Tuning a nanobody against phenylacetic acid degradation b

The target was phenylacetic acid degradation b from Gemmatimonadota.

Target sequence: MGHLSGEYLYEIFARQKREDRLEHIGTISAPNAALARAYAWQTYDEQKWFEMVVAPREAFEAVNRDEEPFTLSPAEAR

Starting nanobody, numbered sequentially along the chain: EVQLVESGGGLVEAGGSLRLSCVASGLTSSLETMAWFRQVPGQEREFVSHILWKVGKTYYADSVKGRFTISRDNAKNAMYLQMNELKPDDTAVYYCAAANYIIYDARRPEKYRFWGQGTQVTVSS

The two are predicted to dock like this:
Amino acid sequence: MGHLSGEYLYEIFARQKREDRLEHIGTISAPNAALARAYAWQTYDEQKWFEMVVAPREAFEAVNRDEEPFTLSPAEAR
Amino acid sequence: EVQLVESGGGLVEAGGSLRLSCVASGLTSSLETMAWFRQVPGQEREFVSHILWKVGKTYYADSVKGRFTISRDNAKNAMYLQMNELKPDDTAVYYCAAANYIIYDARRPEKYRFWGQGTQVTVSS
């Protein structure tokens, strides 16, 4: 749903050390998971990471909200 | 919801300088990308510069590299564009843009979610 411009939203989680918890560090818009992984790694390349993962936003399910998911505006619909 | 307000435009002689400001308000904690675009009437919006908000990385169009500097002030939720060595070709309406995500192709205006109303920059010869 978030790919009207050919891209999807991915949430980025990372930790610097094995003993740390994974924490959300940002969101990236990318055409696919492979590019999302590459750009996330490149974006945060000034820090050392023990682990970094991405998940598509569409994979998350709301627990406490009844609202319909929003959609990104299409590029041509601006 | 994020609102963006530009300021700092005006009339300046060629070779002069201006500093543009863009102040963000609303749900700003999620902002990840901010950018400057410019537009001459009858033409498409042109990329000028962008900044990755959290990490501070900056990028410039070739036409402004070395003359313009983008920067941020996290405490004020503000982005700036310092424009030096201005040329008549820099005359345009300058727009602030933002997204709550990092953008794969950040030079394309259709990728940005939030826009200001613009500030006019006019460079006279």

All structures, and every judgment of whether a change strengthened, weakened or preserved binding, were computed rather than measured.

The first mutant combined E32R in CDR1, L52Y in CDR2 and I102P in CDR3. The binder's E32 had hydrogen-bonded to the backbone of target T27, and its L52 had grazed target T43. Its I102 had paired backbone to backbone with target T27 and S29 while resting against I28, T43 and Y44. According to the prediction, this mutant bound far worse than its parent, the starting design. It could not be placed reliably. Proline lacks an amide hydrogen and may have broken the pairing, although the other substitutions could share the blame.

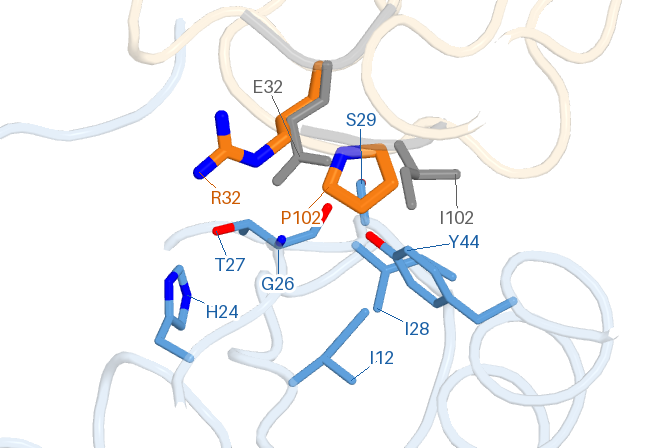
I102P and E32R laid onto the parent's pose near target G26, T27, I28 and S29, with old side chains gray, new ones orange and target residues blue. Each close-up shows one of several predicted models, with close polar atoms joined by dashes; the text counts only contacts that most of the models share.

The next mutant carried L52Q, K54W and K57H, all in CDR2. The binder's L52 had skimmed target T43, and its K54 had hydrogen-bonded to the backbone of target I25. Its K57 had bonded to the backbone of target Q42 and T43 and formed a salt bridge with D45. Predicted affinity worsened, and the pose was uncertain. Histidine, shorter than lysine and mostly neutral, probably could not replace that network, but its effect was not isolated.

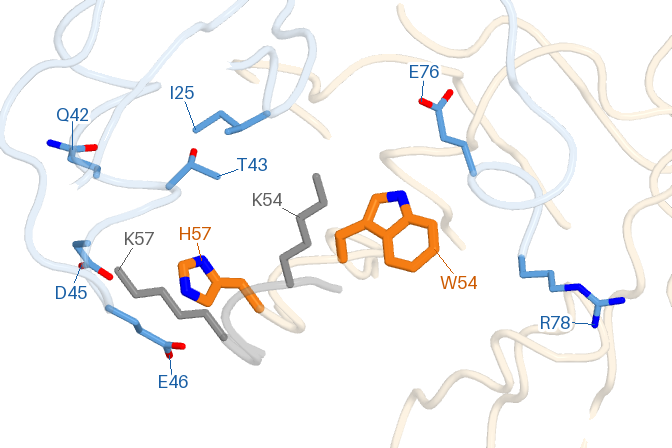
K57H and K54W with target I25, Q42, T43, D45 and E46.

N100R, I102P and Y104F came together in CDR3. The binder's N100 had brushed target T27, its I102 had paired with the target strand, and its Y104 had bonded to the backbone of target S29 while touching P31, L35 and Y39. The model expected binding to fall sharply and offered no dependable pose. Proline was again a suspect, though again one of three changes.

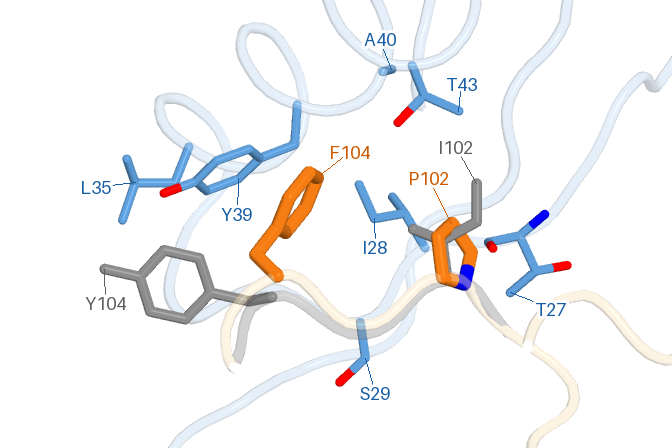
Y104F and I102P laid onto the parent's pose near target T27, S29, L35 and Y39.

Y104V alone replaced the tyrosine that had lain against target P31, L35 and Y39. Given this substitution, the model expected improved binding, and the mutant became the parent. Valine touched target I28 and Y39, while the backbone bond from this position to target S29 disappeared, as did the contact of binder E32 with target G26. A compact hydrophobic group may have fitted better between the target's strand and helix.

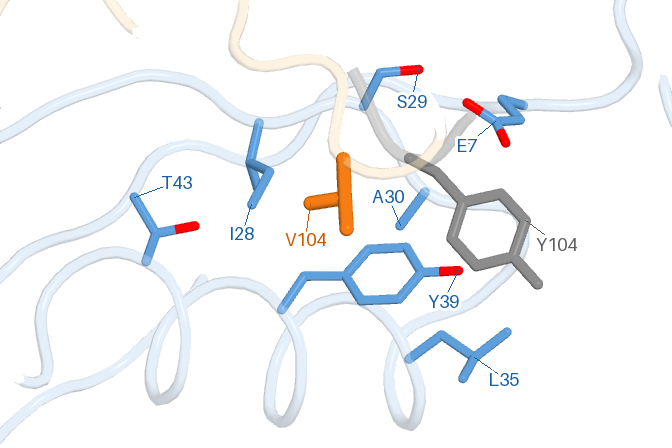
Y104V with target I28, S29, L35 and Y39.

E32T, N100A and Y101I followed. The binder's E32 and N100 had both met target T27, and its Y101, in CDR3, had covered target L9, T27 and S29. This mutant was predicted to bind far worse than the parent. With no trustworthy pose, loss of the broad aromatic ring was only one plausible cause.

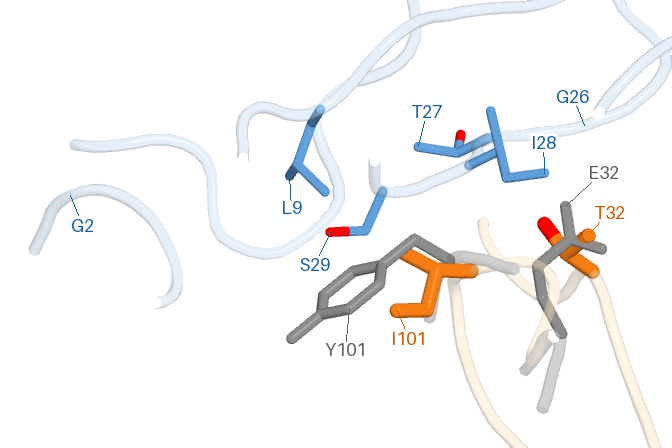
Y101I and E32T with target L9, G26, T27 and S29.

R113K changed a CDR3 residue that had no lasting contact with the target. Predicted affinity was maintained. Lysine kept the positive charge and likewise found no steady partner, so the parent was retained.

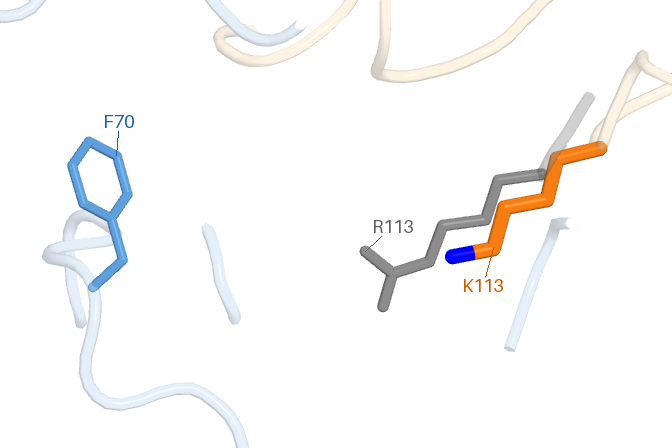
R113K with target F70.

K111L removed a CDR3 lysine that had formed a salt bridge with target E7. The model expected binding to rise, and this mutant became the parent. Leucine lay against target L4 and E7. Elsewhere, binder Y101 reached target L4 and binder R108 hydrogen-bonded to the backbone of target S5, although binder D105 came near the similarly charged target E7. Exposed salt bridges often contribute little because water competes for both charges, so the new contacts may have outweighed the loss.

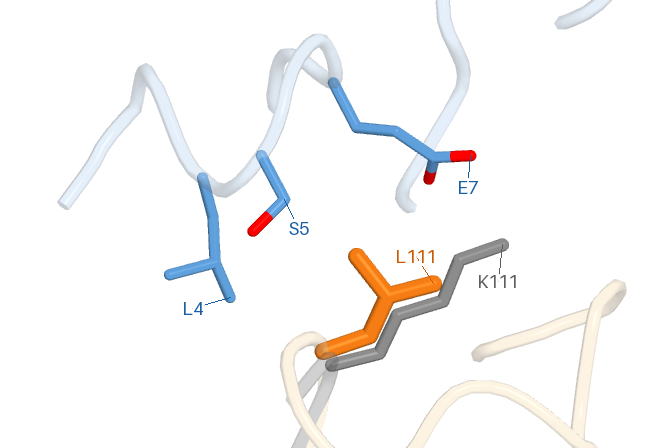
K111L with target L4, S5 and E7.

A106V enlarged a CDR3 residue that had not consistently touched the target. Given this substitution, the model expected unaltered binding. Valine made no steady contact either, and the parent stayed.

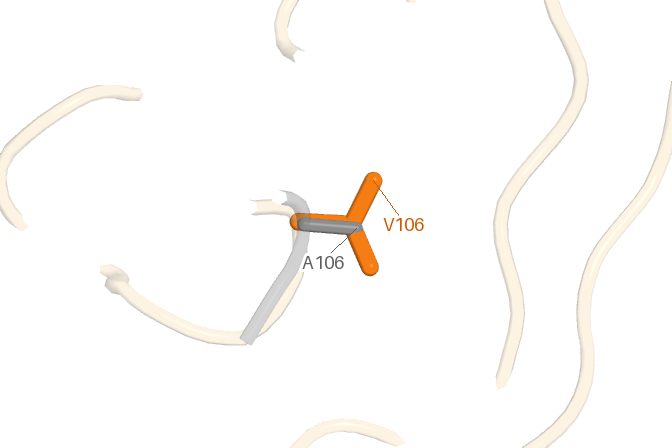
A106V, with no target residue close enough to draw.

N100E put a negative charge where the binder's asparagine had grazed target T27. According to the prediction, the mutant bound about as well as the parent. Glutamate made the same marginal contact, probably too little to matter, and was not kept.

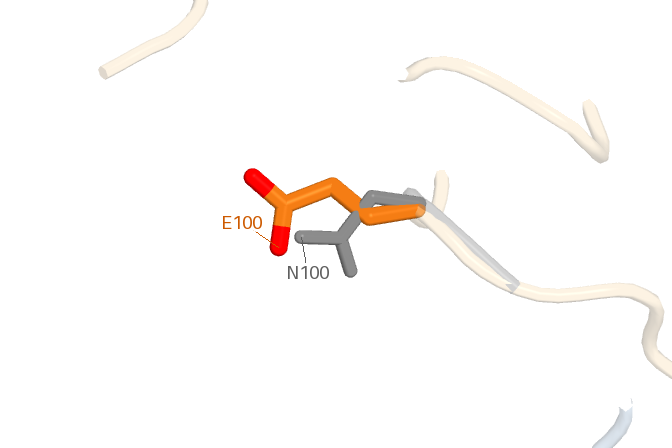
N100E, with no target residue close enough to draw.

I102F placed a ring where the binder's isoleucine had paired with target T27 and S29 and touched I28 and Y44. Predicted affinity worsened greatly. Phenylalanine preserved those interactions and also reached target T43, so the contacts alone did not explain the loss. The space between strand and helix may have been too tight to hold a ring without strain.

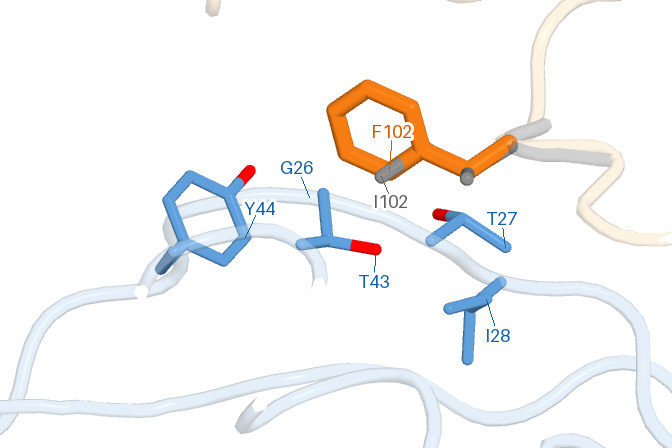
I102F with target T27, I28, T43 and Y44.

E32Y replaced the CDR1 glutamate that had hydrogen-bonded to the backbone of target T27. The model expected binding to hold. Tyrosine gave up that bond and leaned on target G26, while binder E110 lost contact with target S5. Gains and losses perhaps cancelled, and the parent remained.

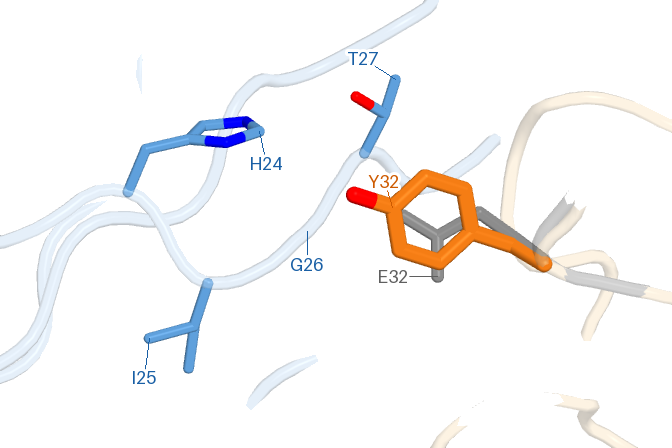
E32Y with target H24, I25, G26 and T27.

Y101M exchanged the binder ring that had spanned target L4, L9, T27 and S29 for a flexible chain. Given this substitution, the model expected greatly diminished binding. Methionine retained only target L9 and T27, and easing binder D105 away from target E7 did not compensate. Hydrophobicity alone was apparently no substitute for the tyrosine's broad, flat face.

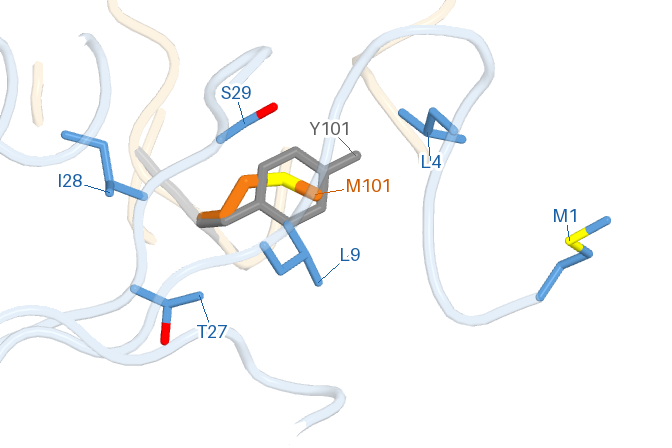
Y101M with target L4, L9, T27 and S29.

Y101N, E110T and L111G were then combined in CDR3. Alongside the tyrosine's contacts, binder E110 had touched target S5, and binder L111 had touched target L4 and E7. The mutant was predicted to bind far worse than the parent, and its placement was unreliable. Smaller side chains probably stripped away packing surface, though no single substitution could be blamed.

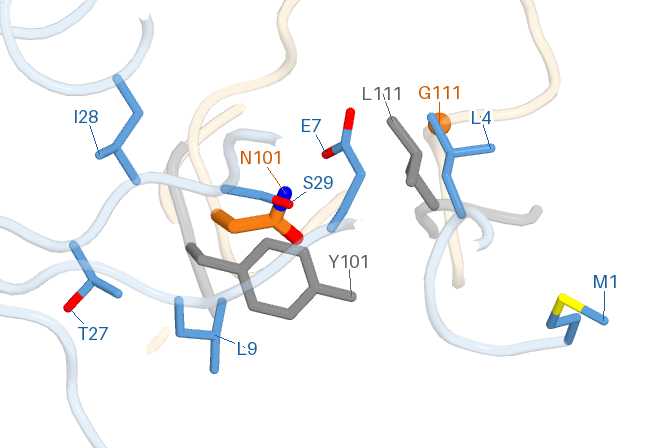
Y101N and L111G with target L4, E7, L9, T27 and S29.

Another mutant joined I102V, A106V and R113E. The binder's I102 had paired with the target strand and touched target I28 and Y44, whereas its A106 and R113 had no stable partners. Predicted affinity improved, and all three substitutions entered the parent. Binder V102 kept the backbone bonds to target T27 and S29 and touched I28 and T43, while the other two positions still made no steady contact. Valine suits strands and may have fitted more easily, but the charge reversal at 113 could also have contributed. A106V alone had been neutral.

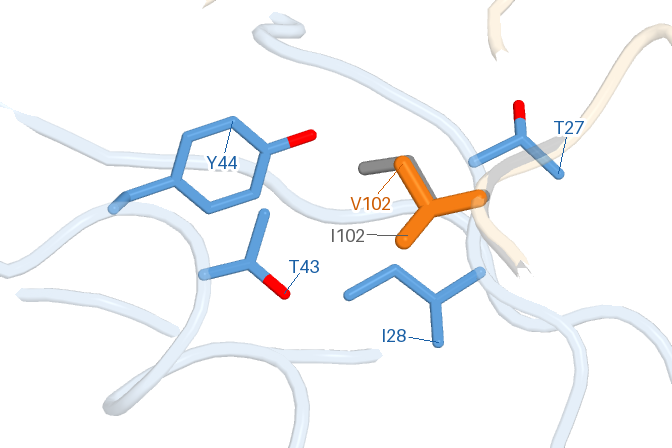
I102V with target T27, I28, T43 and Y44.

N100S shortened the binder residue that had skimmed target T27. The model expected binding to hold. Serine stayed just as peripheral and was not carried forward.

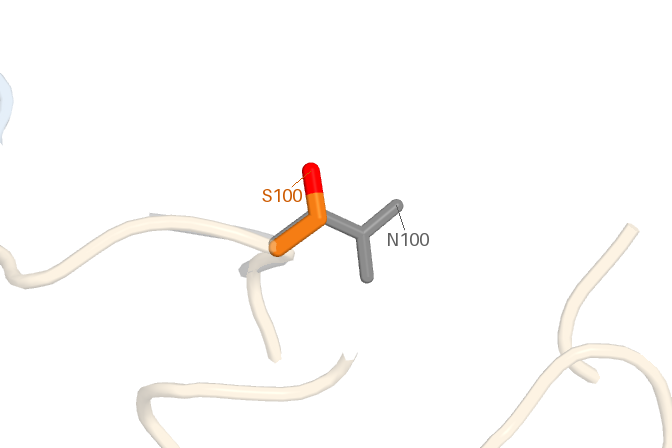
N100S, with no target residue close enough to draw.

Y101I, now alone, replaced the binder tyrosine that lay across target L9, T27, I28 and S29 in this parent. Given this substitution, the model expected much weaker binding. Isoleucine touched only target G2 and T27. Binder V102 lost its backbone bond to target S29, and binder R108 its bond to target S5. New hydrogen bonds from binder E32 and K54 to target T27 and H24, respectively, did not make up the difference. The ring thus seemed to support the neighboring strand pairing as well as cover the target.

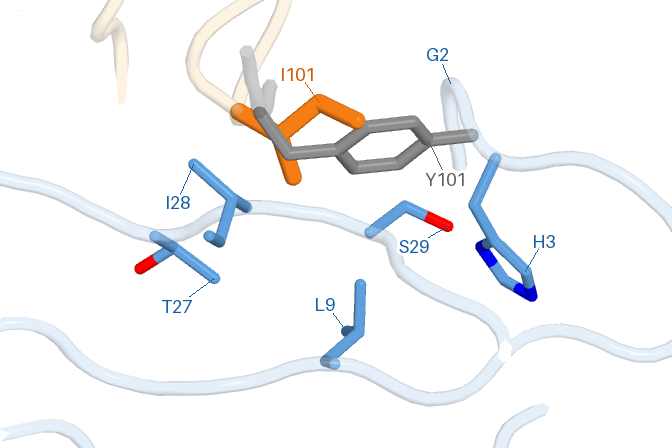
Y101I with target G2, L9, T27, I28 and S29.

L52N introduced a polar group where the CDR2 leucine had lightly touched target T43. According to the prediction, the mutant bound worse than the parent. Asparagine made the same faint contact, but binder K57 no longer rested against target E46. Leucine may have helped to position the loop.

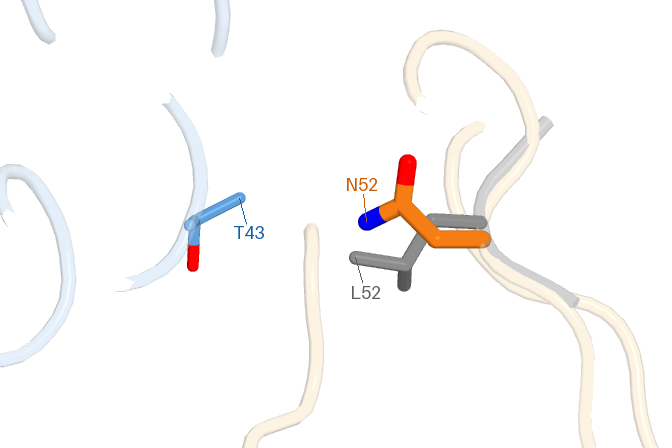
L52N with target T43.

N100D swapped an amide for an acid at the binder's glancing contact with target T27. Predicted affinity was maintained, and the parent stayed. Aspartate hardly engaged the target, which probably explained why it was tolerated, like glutamate and serine.

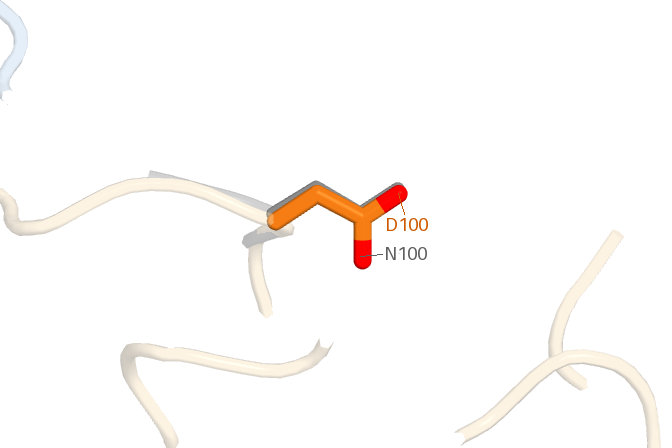
N100D, with no target residue close enough to draw.

The best design overall carried I102V, Y104V, A106V, K111L and R113E. It was predicted to bind far better than the starting nanobody, with a confidently modelled interface.

Final sequence: EVQLVESGGGLVEAGGSLRLSCVASGLTSSLETMAWFRQVPGQEREFVSHILWKVGKTYYADSVKGRFTISRDNAKNAMYLQMNELKPDDTAVYYCAAANYVIVDVRRPELYEFWGQGTQVTVSS

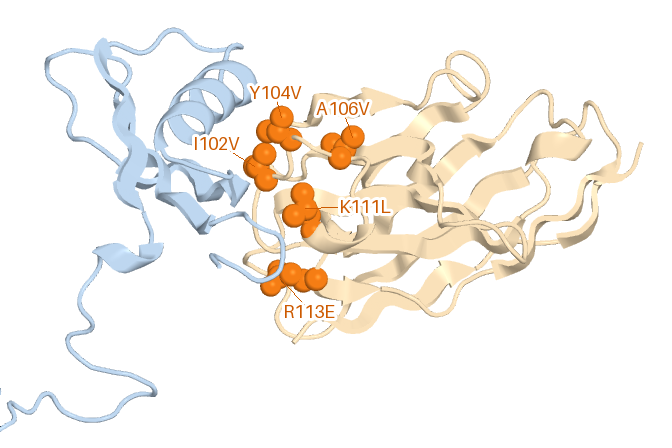
The whole final complex, with the target pale blue, the binder pale orange and the side chains that differ from the start as orange spheres.

The predictions favored a binder whose CDR3 paired with the target strand at T27 and S29. On the binder, that meant tyrosine at 101, a compact branched residue such as valine or isoleucine at 102, and valine at 104 against target Y39. Leucine was preferred to lysine at binder position 111, with binder R108 supplying a salt bridge to target E7 in the final design. In CDR2, the favored design kept L52, V55 against target Y44, and K57 reaching target Q42, T43 and D45, although neither of the latter two binder positions was changed alone.

Binder positions 32, 100, 106 and 113 tolerated the single substitutions tried. The predictions argued against replacing the ring at 101, putting phenylalanine at 102 or putting asparagine at 52. With less certainty, because those changes came in groups, they also argued against proline at 102 and against giving up the CDR2 lysines at 54 and 57.